Mutants of an antibody Fv against Mycobacterium tuberculosis Rho

The target is the RNA-binding domain of transcription termination factor Rho: VQPVAGILDVLDNYAFVRTSGYLPGPHDVYVSMNMVRKNGMRRGDAVTGAVRVPKEGEQPNQRQKFNPLVRLDSINGGS

The starting heavy (HC) and light (LC) chains, each numbered sequentially, are: VH: EVQLVQSGAEVKKPGASVKVSCKASGYTFTSYAMHWVRQAPGQGLEWIGYIDLSDGDTTYRRKFQGRVTMTADTSTSTVYMELSSLRSEDTAVYYCARSDFQFYPFGGFGYWGQGTLVTVSS VL: DVQVTQSPSSLSASVGDRVTITCRSSQSLTPRRGVYELSWYLHKPGKAPQLLIYEASSLESGVPDRFSGSGSGTDFTLTISSLQPEDFATYYCQQAKFQLITFGQGTKVEIK

All structures and binding effects described here are computed, not measured.

The first mutant changes HC tyrosine 32, which grazes target residues Asn61 to Arg63, to phenylalanine, and HC phenylalanine 103, against target Arg52 and Pro68, to tyrosine. With both in place, the modelled binder appears to outbind the starting design, and the mutations are kept. HC Tyr103 retains both contacts, while HC Phe32 and Tyr27 settle against target Gln62, which may explain the gain.

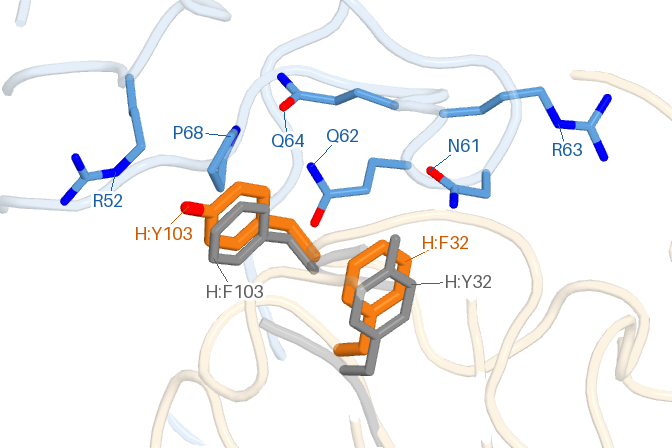
HC phenylalanine 103 to tyrosine and tyrosine 32 to phenylalanine (old side chains gray, new orange), with target Arg52, Gln62 and Pro68 in blue. In every panel, a dashed line is a polar contact in that particular model; some don't hold up in repeat predictions, and the text doesn't count them.

LC arginine 33, paired with target Asp28 but close to the like-charged Arg18, goes to aspartate, and LC phenylalanine 98, on target Asp12, to lysine. Predicted affinity moves upward, and both are carried forward. LC Asp33 hydrogen-bonds to target Tyr14, and LC Lys98 stays on target Asp12. Better charge matching at either site could contribute.

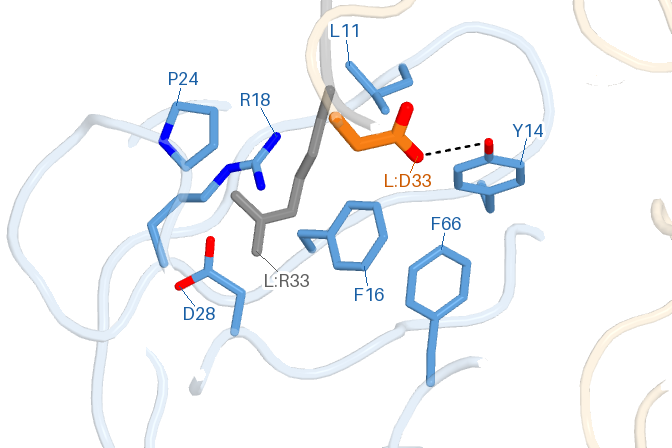
LC arginine 33 to aspartate, with target Tyr14, Arg18 and Asp28.

HC phenylalanine 32, on target Gln62, returns to tyrosine, and LC serine 58, without a steady contact, goes to asparagine. The pair is predicted to be a wash and is not kept. HC Tyr32 also lies against target Gln62, hinting that the first mutant owes more to HC Tyr103.

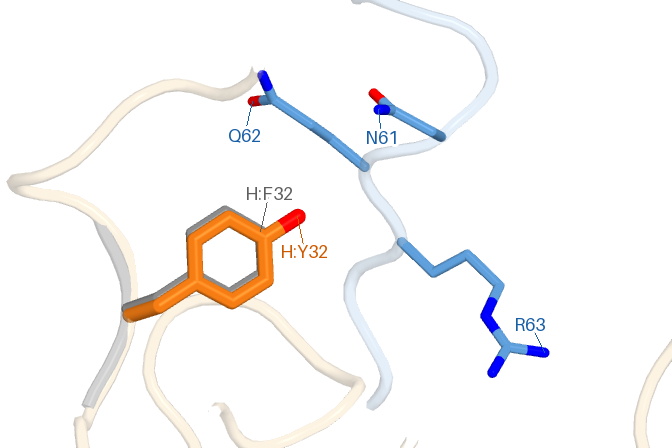
HC phenylalanine 32 to tyrosine, with target Asn61, Gln62 and Arg63.

The next mutant combines HC aspartate 57 to threonine with LC tyrosine 54 to alanine, lysine 98 to valine and glutamine 99 to threonine. The old residues contact target Asn34, Arg63, Asp12 and Asp12, respectively. It is expected to bind less avidly than the best design so far. The hydrogen bond to target Arg63 disappears and LC Val98 only brushes target Asp12, so several small losses may add up.

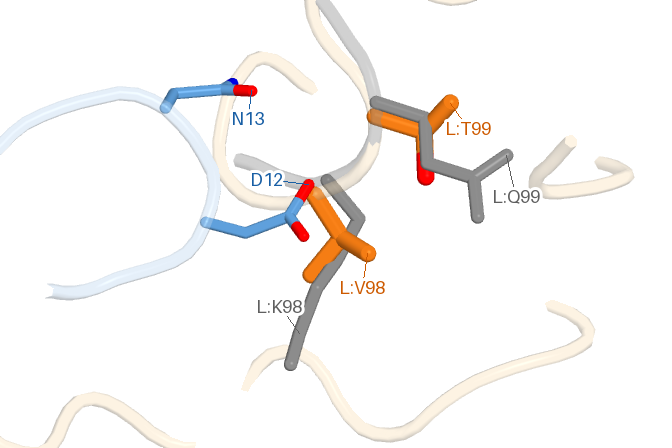
LC glutamine 99 to threonine and lysine 98 to valine, with target Asp12 and Asn13.

HC aspartate 55, hydrogen-bonded to target Asn34, goes to glutamate, and HC tyrosine 111, grazing target Asn61, to serine. The modelled bond with the target is weaker. HC Glu55 bonds to target Ser32 instead, and contacts with target Asn61 are lost. The longer acid may fit this polar patch less well.

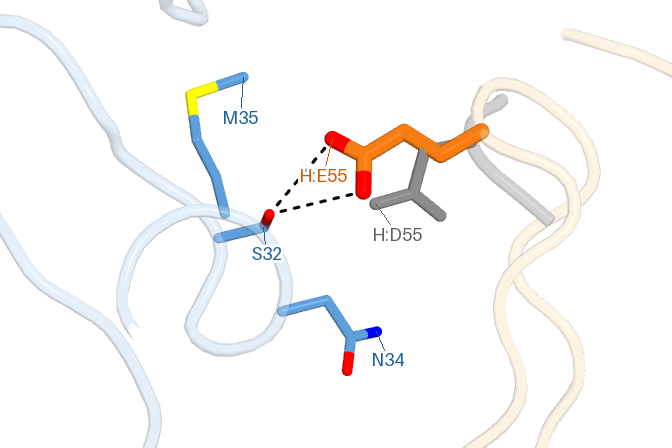
HC aspartate 55 to glutamate, with target Ser32 and Asn34.

HC phenylalanine 101, lying along target residues Arg63 to Lys65, goes to asparagine, and LC arginine 32, salt-bridged to target Asp9, to histidine. Computed affinity stays level, and neither is retained. HC Asn101 still reaches target Lys65. LC His32 loses the bridge but also avoids repulsion from target Arg43, perhaps an even exchange.

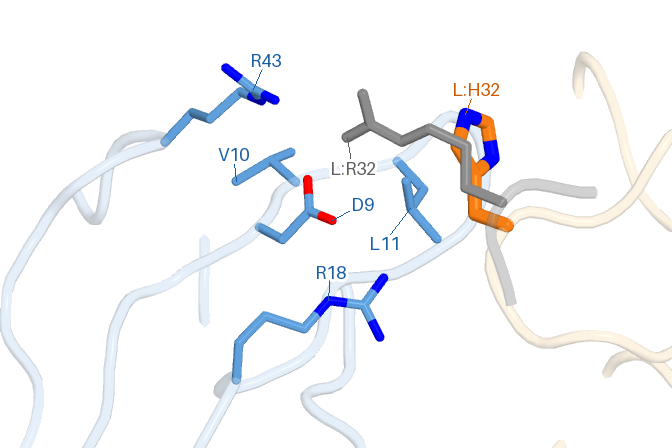
LC arginine 32 to histidine, with target Asp9, Leu11 and Arg43.

HC tyrosine 27 to threonine, phenylalanine 101 to serine and glutamine 102 to glutamate alter residues facing the target's Gln62 to Lys65 stretch, while LC glutamine 99 to asparagine alters one bonded to target Asp12. With these in place, the binder is predicted to underperform the best design so far by a wide margin. No reliable pose emerges, so contacts cannot explain the loss.

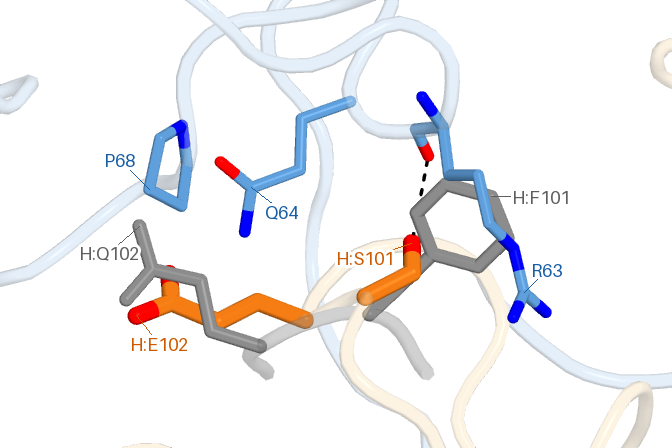
HC glutamine 102 to glutamate and phenylalanine 101 to serine, with target Arg63, Gln64 and Pro68 and the old binder overlaid on the new pose.

HC tyrosine 104, nestled among target Tyr14, Tyr30, Lys65 and Phe66, goes to methionine, and HC tyrosine 111, near target Asn61, to phenylalanine. Predicted affinity moves slightly downward. HC Met104 keeps the three aromatic neighbors but loses target Lys65 and a hydrogen bond to Tyr14, suggesting that hydrophobic bulk does most of the work here.

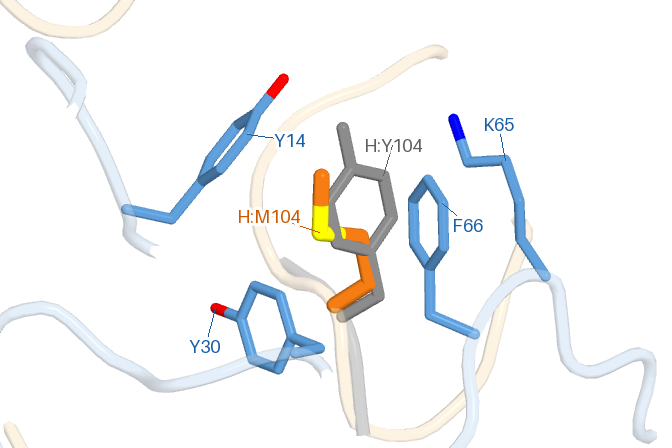
HC tyrosine 104 to methionine, with target Tyr14, Tyr30, Lys65 and Phe66.

HC tyrosine 111, grazing target Asn61, goes to threonine, alongside LC valine 35 to arginine, lysine 97 to leucine and glutamine 99 to arginine. The valine touches target Lys65, and the other two LC residues bond to the target's Asp12 to Tyr14 loop. By prediction this is likely a wash, and it is set aside. LC Leu97 and Arg99 still make backbone hydrogen bonds, which may explain the tolerance.

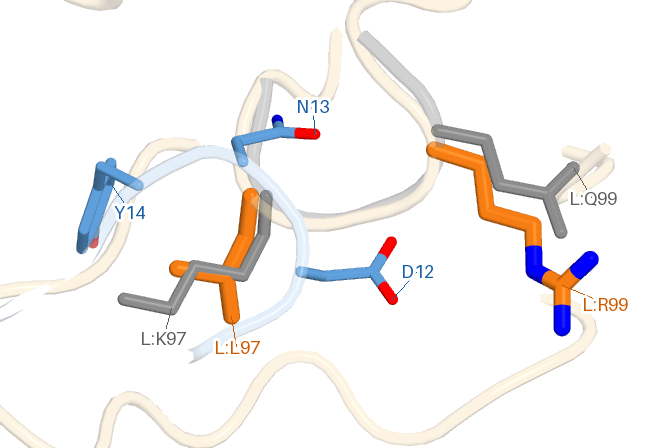
LC lysine 97 to leucine and glutamine 99 to arginine, with target Asp12, Asn13 and Tyr14.

HC threonine 28, hydrogen-bonded to target Gln62, goes to glutamine, and HC glutamine 102, on target Arg63 and Gln64, to leucine. This mutant is expected to bind less avidly. HC Leu102 preserves the backbone pairing with target Arg63, whereas HC Gln28 loses its hydrogen bonds and seems the likelier cause.

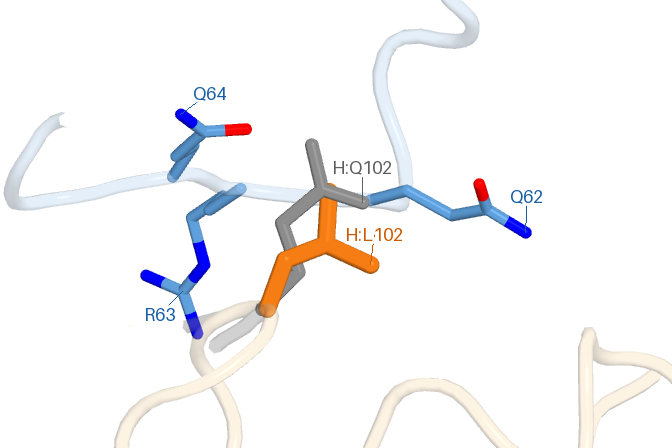
HC glutamine 102 to leucine, with target Gln62, Arg63 and Gln64.

HC aspartate 57 to serine, proline 105 to valine and phenylalanine 106 to isoleucine accompany LC valine 35 to glutamine. In that order, the old residues touch target Asn34, Tyr30 (lightly), both Asn13 and Tyr14, and Lys65. The computed bond with the target is weaker. HC Ile106 no longer reaches target Tyr14 and LC Gln35 has no steady partner, so lost packing is a plausible reason.

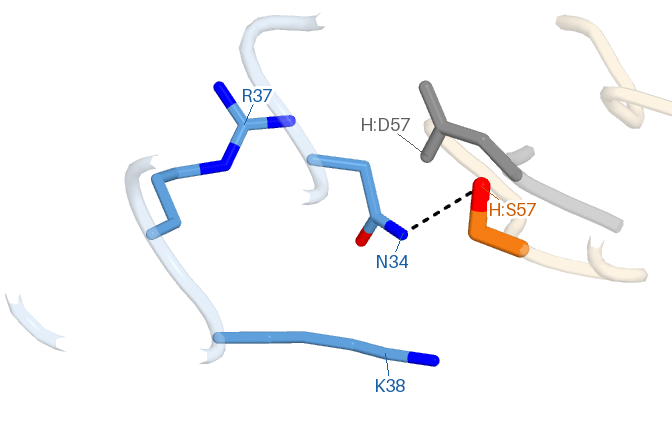
HC aspartate 57 to serine, with target Asn34, Arg37 and Lys38.

HC serine 54, without a steady contact, goes to phenylalanine; HC aspartate 100, bridged to target Arg63, to leucine; and HC tyrosine 104 and LC aspartate 33, both bonded to target Tyr14, to phenylalanine and arginine. Predicted affinity rises slightly, making this the best design so far. HC Phe54 covers target Arg52, Pro68 and Val70, HC Leu100 rests on target Arg63, and LC Arg33 regains its bridge to target Asp28. The added packing may just outweigh the polar contacts given up.

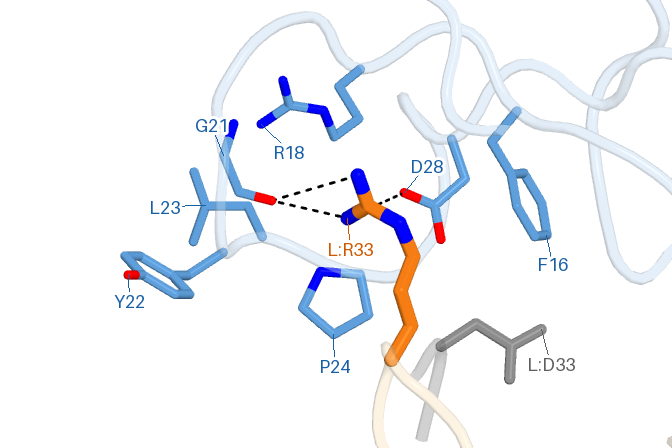
LC aspartate 33 to arginine, with target Arg18, Pro24 and Asp28.

HC phenylalanine 54, aspartate 57 and arginine 98 and LC lysine 97 all go to tyrosine. They contact the target's Pro68 patch, Arg37, Asn61 and Tyr14, respectively. The modelled binder appears to fall far short of the best design so far. HC Tyr54 retains only target Val70, the salt bridge to target Arg37 becomes a hydrogen bond, and the other two positions lose their hydrogen bonds. The rings probably fit these sites poorly.

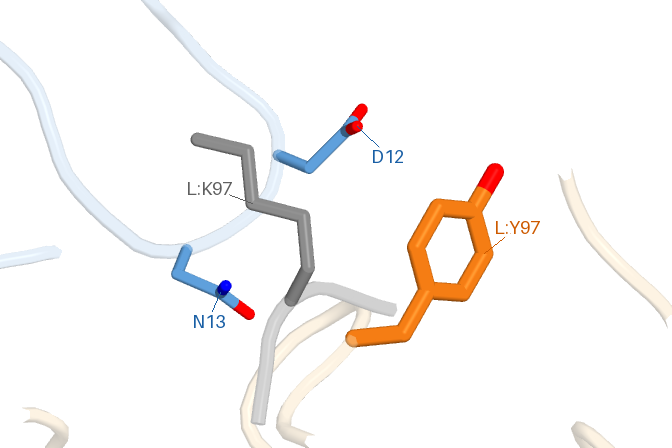
LC lysine 97 to tyrosine, with target Asp12 and Asn13 and the old binder overlaid on the new pose.

HC phenylalanine 106, on target Asn13 and Tyr14, and LC arginine 33, bridged to target Asp28, both go to glycine. Computed affinity moves downward. Neither glycine holds those contacts. As in the isoleucine mutant, losing the ring against target Tyr14 may matter, and glycine could also loosen both loops.

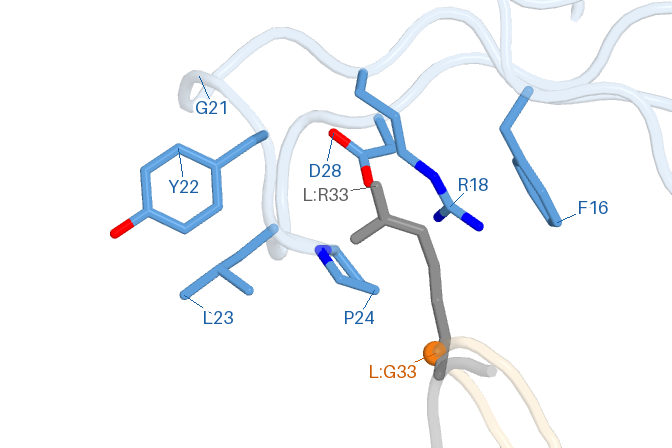
LC arginine 33 to glycine, with target Arg18, Pro24 and Asp28.

HC tyrosine 27, on target Gln62, and LC leucine 100, backbone-bonded to target Asn13, both go to histidine. This is predicted to be a slight setback. HC His27 keeps its contact, so the bond lost by LC His100, or reduced packing by HC Phe54, may be responsible.

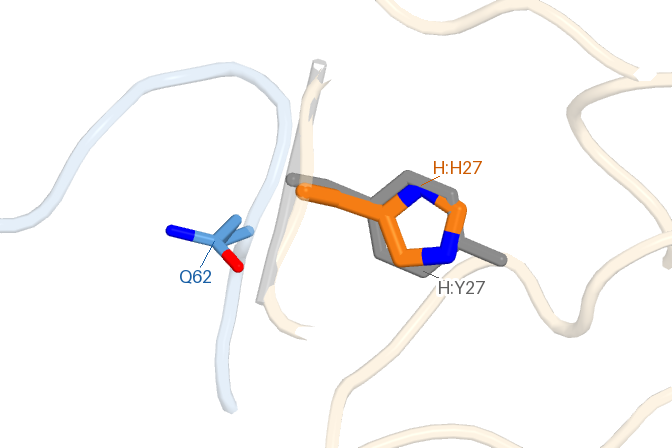
HC tyrosine 27 to histidine, with target Gln62.

HC phenylalanine 32 to tyrosine and phenylalanine 101 to leucine alter residues along the target's Gln62 to Lys65 stretch. With them, LC glutamate 37, bridged to target Lys65, and LC lysine 98, on target Asp12, go to phenylalanine. The mutant is expected to bind far less avidly. LC Phe37 meets target Tyr14 and Phe66 but cannot pair with the lysine. That loss is the main suspect, since the other positions vary elsewhere without so large a cost.

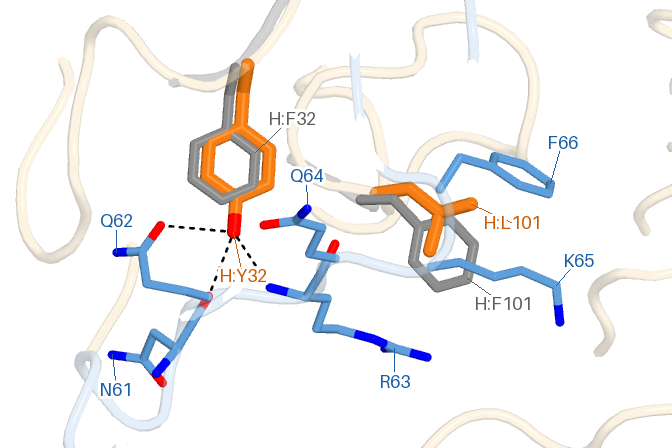
HC phenylalanine 101 to leucine and phenylalanine 32 to tyrosine, with target residues Asn61 to Phe66.

HC glutamine 102, backbone-paired with target Arg63, goes to leucine, and LC arginine 32, bridged to target Asp9, to lysine. The modelled bond is about as strong as in the best design so far, which stays unchanged. Both interactions survive, supporting the inference that HC Gln28 weakens the earlier mutant containing HC Leu102.

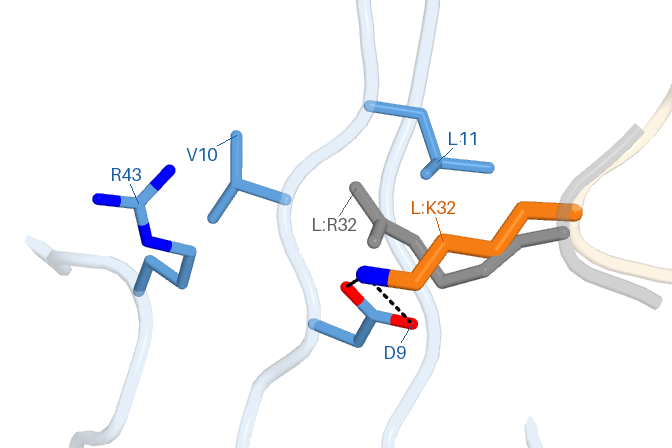
LC arginine 32 to lysine, with target Asp9, Leu11 and Arg43.

HC tyrosine 27, on target Gln62, goes to serine, and LC tyrosine 54, now only grazing target Arg63, to glutamine. Predicted affinity stays level, and neither is kept. Both new residues make only glancing contact, so these rings seem dispensable.

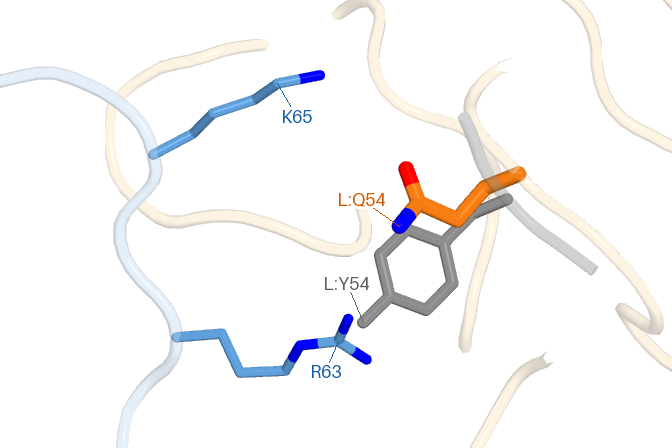
LC tyrosine 54 to glutamine, with target Arg63 and Lys65.

HC phenylalanine 54, on target Arg52, Pro68 and Val70, goes to methionine, and LC glutamate 37, bridged to target Lys65, to lysine. With both in place, the modelled binder appears to underperform badly. HC Met54 holds only target Pro68, and LC Lys37 rests on target Tyr14 without the bridge. A second large loss on removing this glutamate suggests that its charge matters.

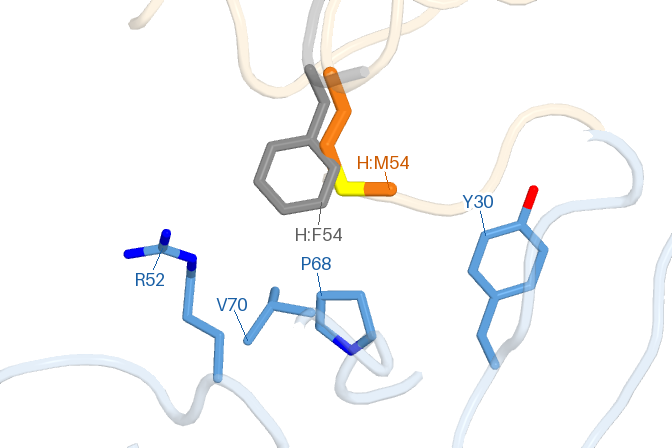
HC phenylalanine 54 to methionine, with target Arg52, Pro68 and Val70.

The best design overall is the twelfth mutant, predicted to bind far better than the start. It carries HC Phe32, Phe54, Leu100, Tyr103 and Phe104 and LC Lys98: VH: EVQLVQSGAEVKKPGASVKVSCKASGYTFTSFAMHWVRQAPGQGLEWIGYIDLFDGDTTYRRKFQGRVTMTADTSTSTVYMELSSLRSEDTAVYYCARSLFQYFPFGGFGYWGQGTLVTVSS VL: DVQVTQSPSSLSASVGDRVTITCRSSQSLTPRRGVYELSWYLHKPGKAPQLLIYEASSLESGVPDRFSGSGSGTDFTLTISSLQPEDFATYYCQQAKKQLITFGQGTKVEIK

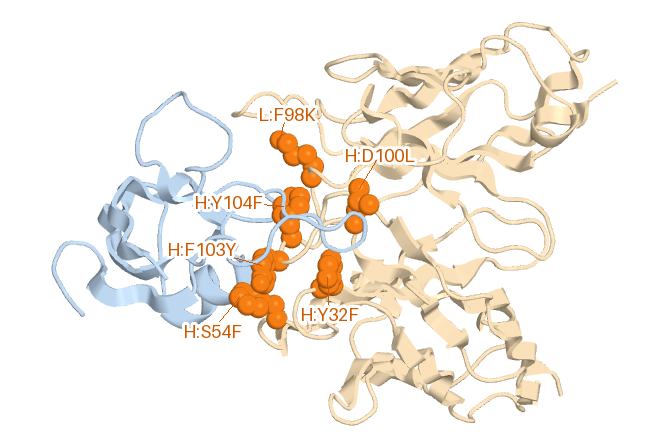
The final complex, with the target pale blue, the binder pale orange and side chains differing from the start as orange spheres.

The predictions favor an acid at LC 37 facing target Lys65, and hydrophobic rings at HC 54 on the target's Pro68 patch, HC 104 among target Tyr14, Tyr30 and Phe66, and HC 106 against target Tyr14. They also favor short polar side chains: HC Thr28 at target Gln62, and HC Asp55 and Asp57 around target Asn34 and Arg37. HC 102 and LC 97 and 99 appear to accept some substitutions that preserve their backbone hydrogen bonds. The changes to avoid are removing or reversing the charge at LC 37, shrinking HC 106, and crowding polar sites with rings. Because every mutant combines mutations, each of these preferences remains an inference.